Shaping a minibinder against an actinomycete PH domain-containing protein

Target sequence: MATIETTQETVRIRLTRAEKFFGLLRDLEVPRAAITSVEAVPAGLAAVRGLRAPGLGLPGVRAVGTWRRRGEKTYVSVRRHQPAVRLRLTGQRFDTALIGTDDAARVAADLRPGG

Starting binder sequence: DLLELIKKTLKEFFKGRVKYLEKKGYVGHPRLFEIIEYVFIEDDDKEEYKLVLETLKEYVKENQ

The site on the target includes the helical residues R17, A18, F21 and F22, a strand-and-loop stretch from G55 to V61, and the nearby arginines R52, R62 and R79. The 64-residue binder meets it with three helices and an acidic loop. Every structure and binding outcome here is computed, and none has been measured.

Edits are always in the binder, and target residues are marked as such. Each mutant is made from, and compared with, the best design so far, called the parent sequence.

In helix 1, I6 rests against target L58 and V61, T9 against target L58, and binder R17 against target F21 and L24. Is I6Y/T9G/R17T expected to keep, gain or lose binding? It is likely to lose a great deal, and no reliable complex emerges. Tyrosine may crowd the site, glycine may loosen the helix, and threonine lacks arginine's reach, but these effects cannot be separated.

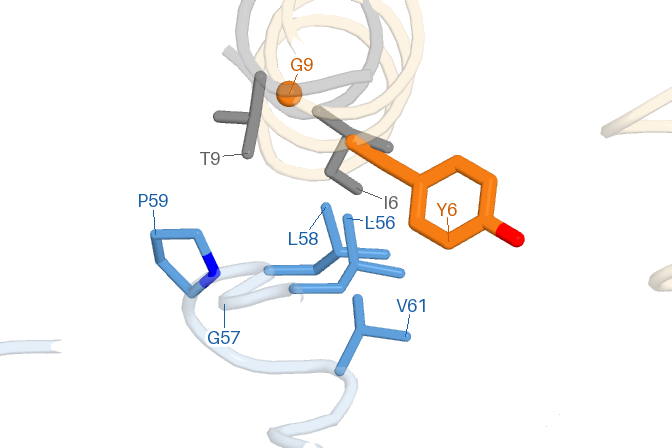
I6Y and T9G beside target L56, L58, P59 and V61, with old side chains gray, new ones orange and target residues blue. In every panel, a dashed line is a polar contact in that particular model; the text counts only contacts that most of the models share.

Y38, in helix 2, lies against target R17. Is predicted binding preserved, improved or reduced by Y38W? It is preserved, and the parent sequence stays. Tryptophan keeps the contact and hydrogen-bonds through the backbone to that arginine, but the larger ring seems to add little.

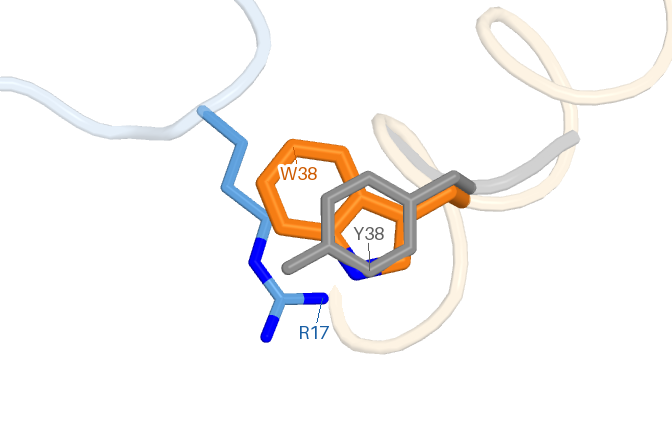
Y38W beside target R17.

I6 touches target L58 and V61, while V39 in helix 2 nestles among target R17, A18 and F21. Does I6E/V39E reduce predicted binding? Yes, sharply, leaving no credible bound arrangement. Both edits put a carboxylate on a largely nonpolar surface, where shedding water is probably too costly.

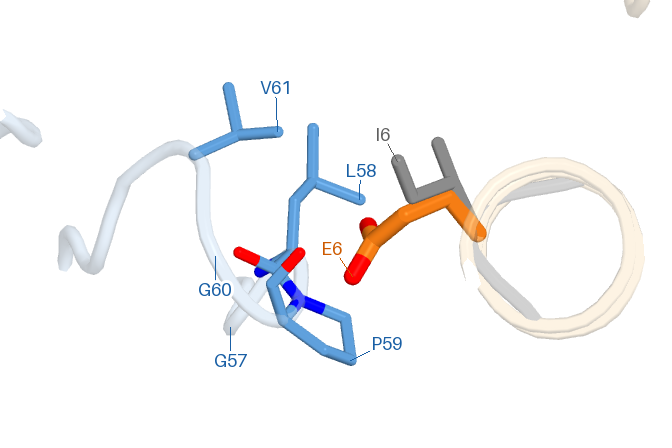
I6E, placed on the parent's pose, beside target L58, P59 and V61.

In helix 1, F13 contacts target F21, F22 and L56, and F14 grazes target F22. I36 in helix 2 covers both target rings. What is the net effect of F13Y/F14L/I36R in the model? A large loss, with the binder's placement uncertain. Adding a hydroxyl and a charge to this hydrophobic cluster could each be responsible.

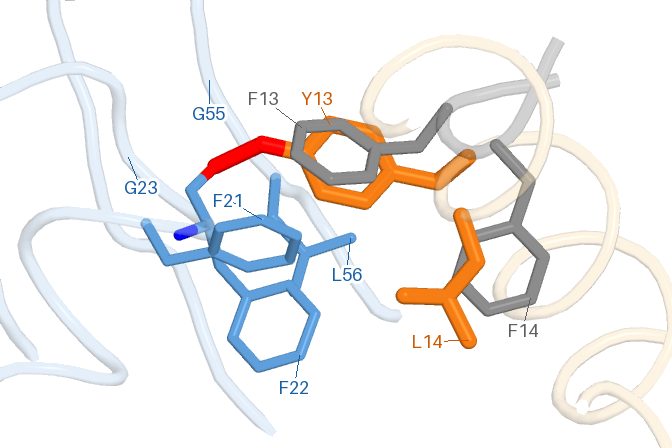
F13Y and F14L beside target F21, F22 and L56.

L5 in helix 1 leans on target P59, F13 on target F21, F22 and L56, and E48 in helix 3 pairs with target R62. Is L5F/F13L/E48K likely to harm binding? Yes, severely, and the model finds no convincing complex. Leucine may underfill the ring's space, and lysine would face a like charge.

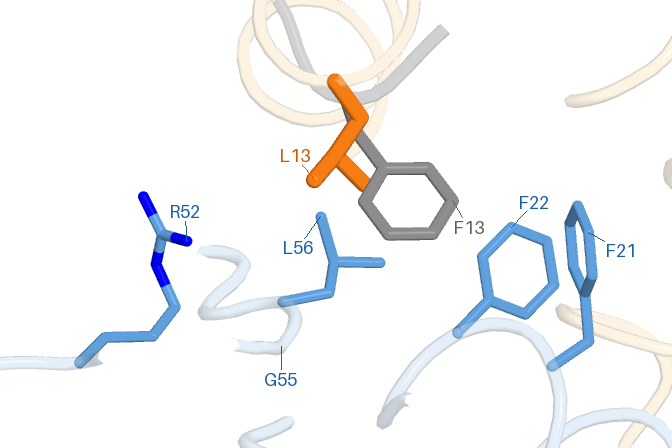
F13L, placed on the parent's pose, beside target F21, F22 and L56.

Along helix 1, L2 touches target P59, I6 meets target L58 and V61, and F14 brushes target F22. Does L2M/I6L/F14I leave predicted binding intact? No, it greatly impairs it, and no dependable pose remains. All three residues stay hydrophobic, so shape or the binder's own packing may matter, but the contacts do not explain a loss this large.

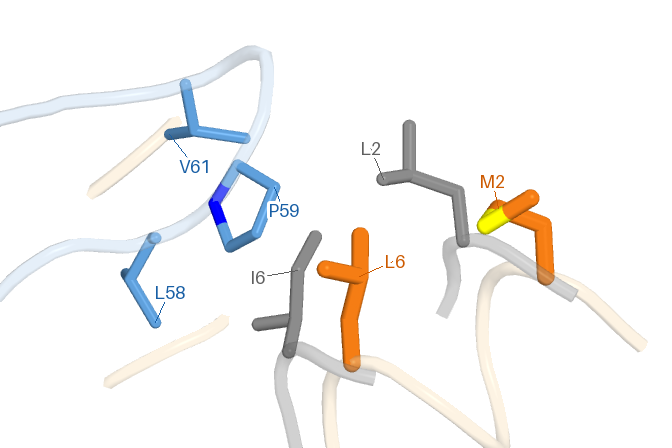
I6L and L2M beside target L58, P59 and V61.

F13 sits among target F21, F22 and L56. Is F13H alone expected to keep, gain or lose binding? It is likely to lose binding. Histidine still reaches target F22 and L56 but no longer target F21, whose backbone now takes a hydrogen bond from binder R17. A smaller, more polar ring apparently fills this hydrophobic space less well.

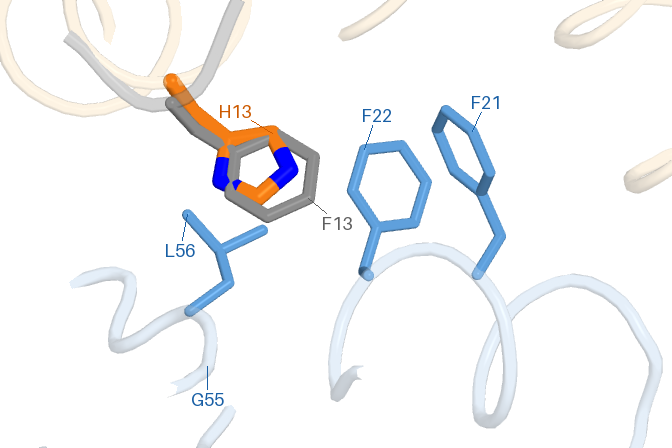
F13H beside target F21, F22, G55 and L56.

In the loop, E42 forms a salt bridge with target R17 and D43 skims target A18, while E48 pairs with target R62. Is modelled binding preserved, improved or reduced by E42Y/D43L/E48Y? It is much reduced, with no trustworthy complex. Removing three acids at once probably weakens attraction to this arginine-rich surface, though no single edit can be blamed.

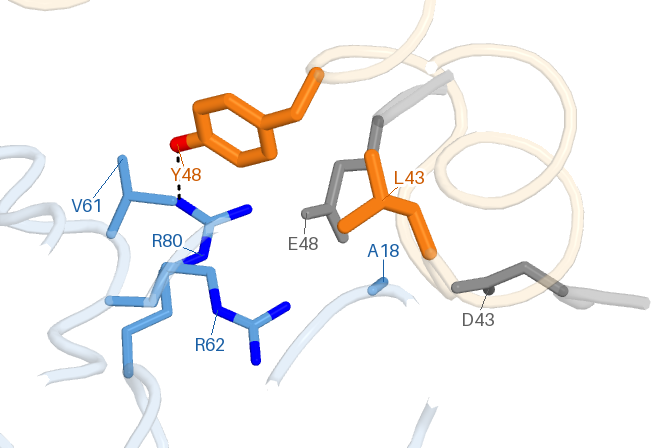
E48Y and D43L beside target A18, V61, R62 and R80.

V39 fits against target R17, A18 and F21. Does V39F reduce predicted binding? Yes, drastically: this one edit leaves the model unable to place the binder reliably. The space probably accommodates valine but not a phenyl ring, however hydrophobic.

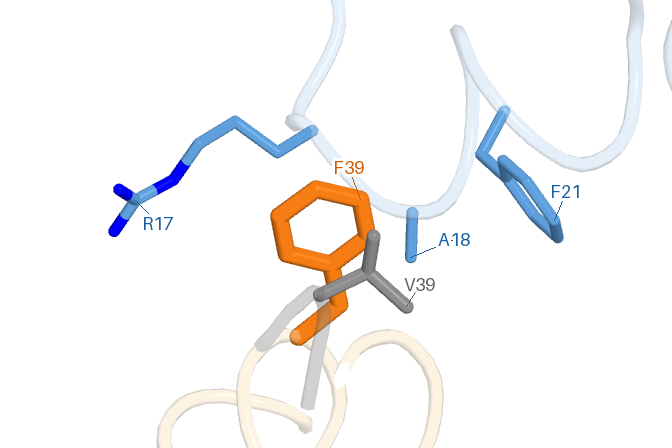
V39F beside target R17, A18 and F21.

T9 touches target L58, and I36 lies over target F21 and F22. What is the net predicted effect of T9W/I36N? A large loss of binding, without a well-defined complex. Tryptophan may be too bulky, or asparagine too polar for the aromatic pair.

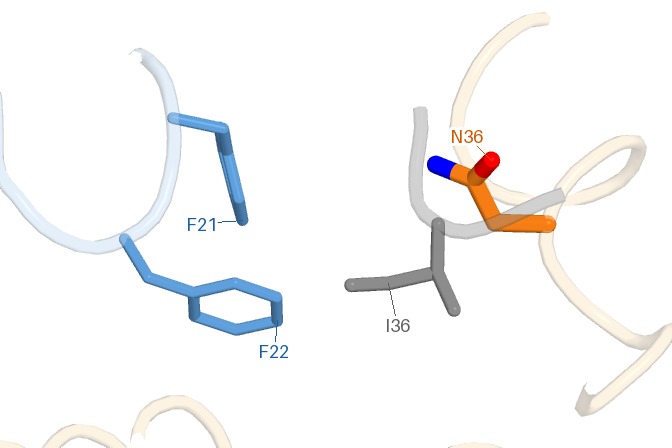
I36N, placed on the parent's pose, beside target F21 and F22.

L5 contacts target P59, and V39 contacts target R17, A18 and F21. Is L5E/V39A likely to harm binding? Yes, a plain loss is predicted. E5 finds no lasting partner. A39 keeps target R17 and A18, making a backbone-to-backbone hydrogen bond with the latter, but misses target F21, and I36 slips off target F22. Thinner coverage of the two rings is a plausible cause.

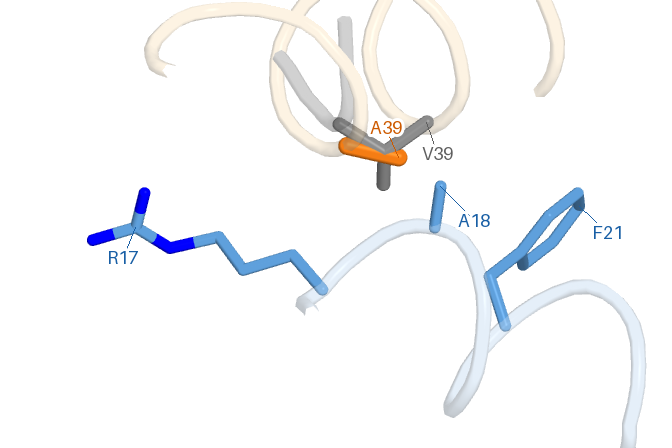
V39A beside target R17, A18 and F21.

T9 rests on target L58, and D43 only just reaches target A18. Does T9E/D43E leave predicted binding intact? Yes, and it improves it, so this mutant becomes the parent sequence. E9 forms a salt bridge with target R52. E43 hydrogen-bonds to target T16 and lies against target A18, and E42 now rests along target R17. Glutamate's length seems to bring polar partners within reach, though the credit belongs to the pair.

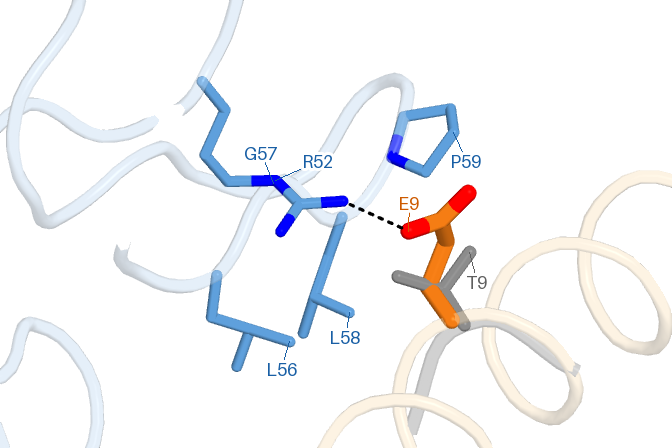
T9E beside target R52, L56 and L58.

In helix 2, I35 touches target F21, and I36 touches target F21 and F22. E42 lies along target R17 and hydrogen-bonds to its backbone. Is I35L/I36T/E42A expected to keep, gain or lose binding? It is likely to lose heavily. L35 holds its contact, but T36 hardly reaches target F21 and A42 hardly reaches target R17. Binder L32 leaves target F21, and binder R17 leaves target L24. New salt bridges from D45 and E48 to target R79 apparently cannot repay the lost packing.

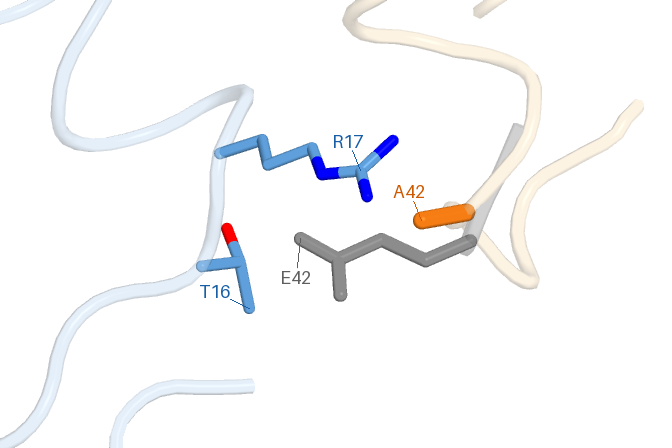
E42A beside target T16 and R17.

F13 now contacts target F21, F22, G55 and L56, while V52 in helix 3 grazes target F22. Is predicted binding preserved, improved or reduced by F13H/V52W? It is greatly reduced, and the pose becomes unreliable. Histidine was already unfavorable alone, and tryptophan may add crowding.

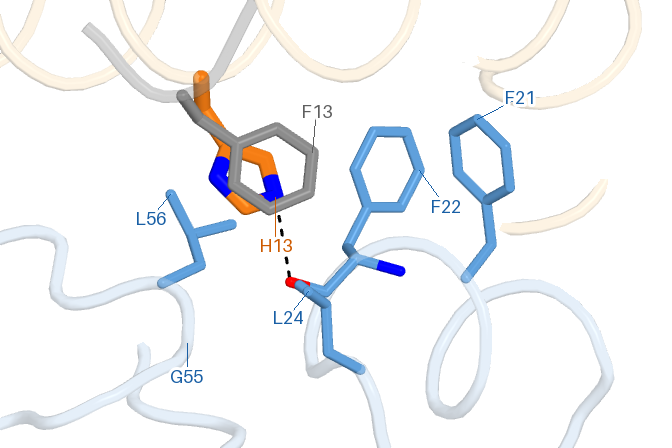
F13H beside target F21, F22, G55 and L56.

E48 makes a salt bridge with target R62. Does E48F reduce predicted binding? No, it increases it, and the edit joins the parent sequence. F48 packs against target F22 and R62, although E43 loses its contacts with target T16 and A18. The ring probably extends the hydrophobic cluster, outweighing an exposed ion pair. The similar E48Y came with the loss of two loop acids, which may have masked any benefit.

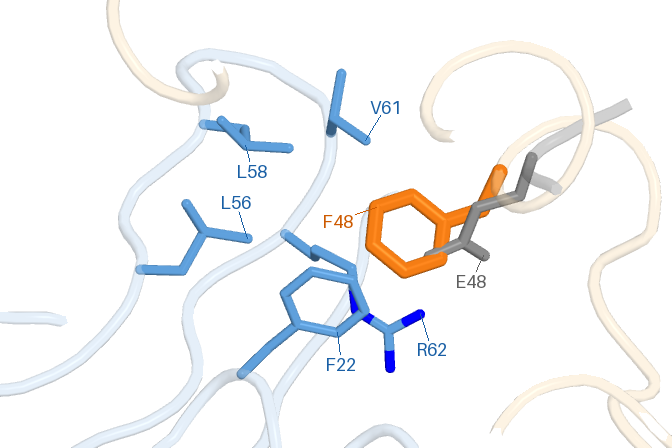
E48F beside target F22, L56 and R62.

L10 in helix 1 lies on target L56 and L58, and I35 on target F21. What is the net effect of L10W/I35V on modelled binding? A large loss, with no persuasive bound structure. Tryptophan may wedge the helix away from the target leucines, while valine shortens the reach toward target F21.

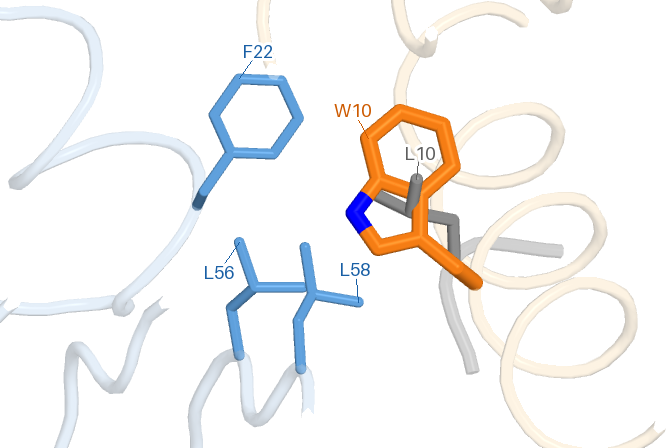
L10W beside target F22, L56 and L58.

In helix 2, I36 covers target F21 and F22, and F40 touches target F22. Y38 lies against target R17, with a backbone hydrogen bond to it. Is I36V/Y38E/F40M likely to harm binding? No, it is predicted to help, and all three edits enter the parent sequence. E38 forms a salt bridge with target R17, V36 keeps only target F21, M40 keeps target F22, and D45 pairs with target R62. Better charge pairing with the nonpolar cover retained may explain the gain, but no edit is isolated.

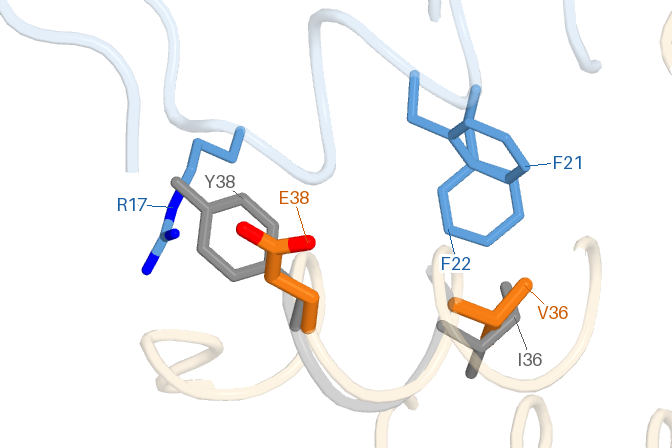
I36V and Y38E beside target R17, F21 and F22.

L10 contacts target L56 and L58, F14 brushes target F22, and E38 pairs with target R17. Does L10Y/F14R/E38H leave predicted binding intact? No, it badly impairs it, and the model settles on no clear complex. A bulky ring at 10, a positive charge near the hydrophobic cluster and the removal of an acid could all contribute.

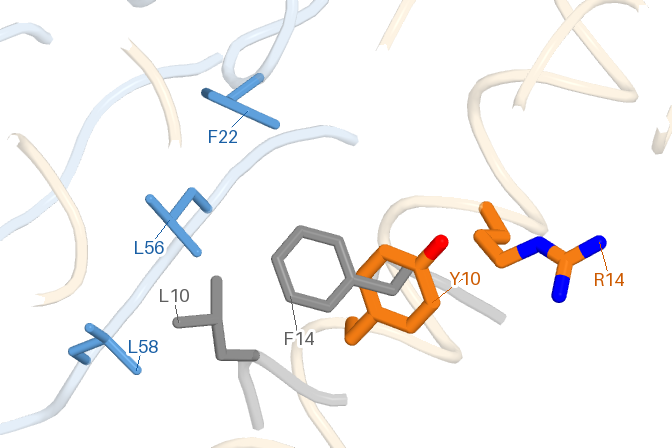
L10Y and F14R beside target F22, L56 and L58.

L5 touches target P59. Is L5K expected to keep, gain or lose binding? It is likely to keep it, and the parent sequence stays. K5 makes no persistent target contact, so the proline contact seems dispensable. That points toward V39A in the earlier L5E/V39A loss, although glutamate need not behave like lysine.

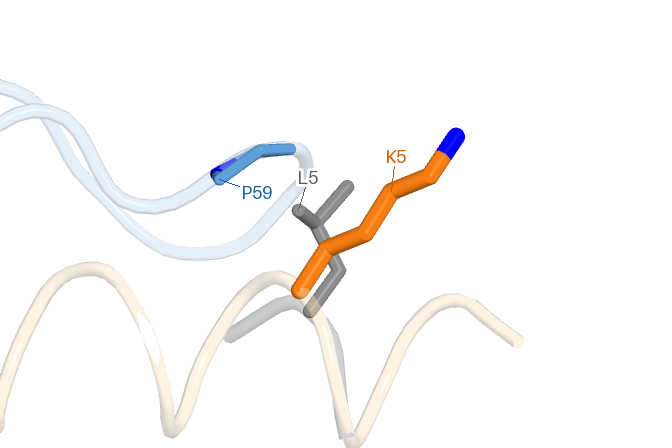
L5K beside target P59.

The best design carries T9E/I36V/Y38E/F40M/D43E/E48F. Its interface is modelled with confidence, and its predicted binding is far better than that of the starting binder.

Final binder sequence: DLLELIKKELKEFFKGRVKYLEKKGYVGHPRLFEIVEEVMIEEDDKEFYKLVLETLKEYVKENQ

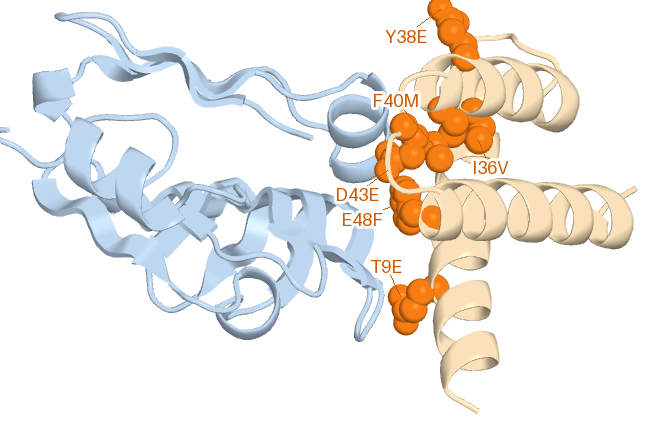
The whole final complex, with the target pale blue, the binder pale orange and side chains that differ from the start as orange spheres.

The predictions favor a closely fitted hydrophobic center over target F21, F22, L56 and L58. The clearest preferences, each from a single edit, are phenylalanine over histidine at binder position 13, valine over phenylalanine at 39, and phenylalanine over glutamate at 48. Combined edits also suggest keeping isoleucine at 6, leucine at 10, and modestly sized nonpolar side chains at 35, 36 and 40. Position 5 appears more forgiving.

Around that center, the predictions favor acids facing the target's arginines. In the final model, binder E9 pairs with target R52, E38 and E42 with target R17, E43 and D45 with target R62, D44 with target R79, and E47 with target R80. They disfavor large rings at 10 and 39, polar or charged side chains in the hydrophobic center, and removing several of the surrounding acids at once.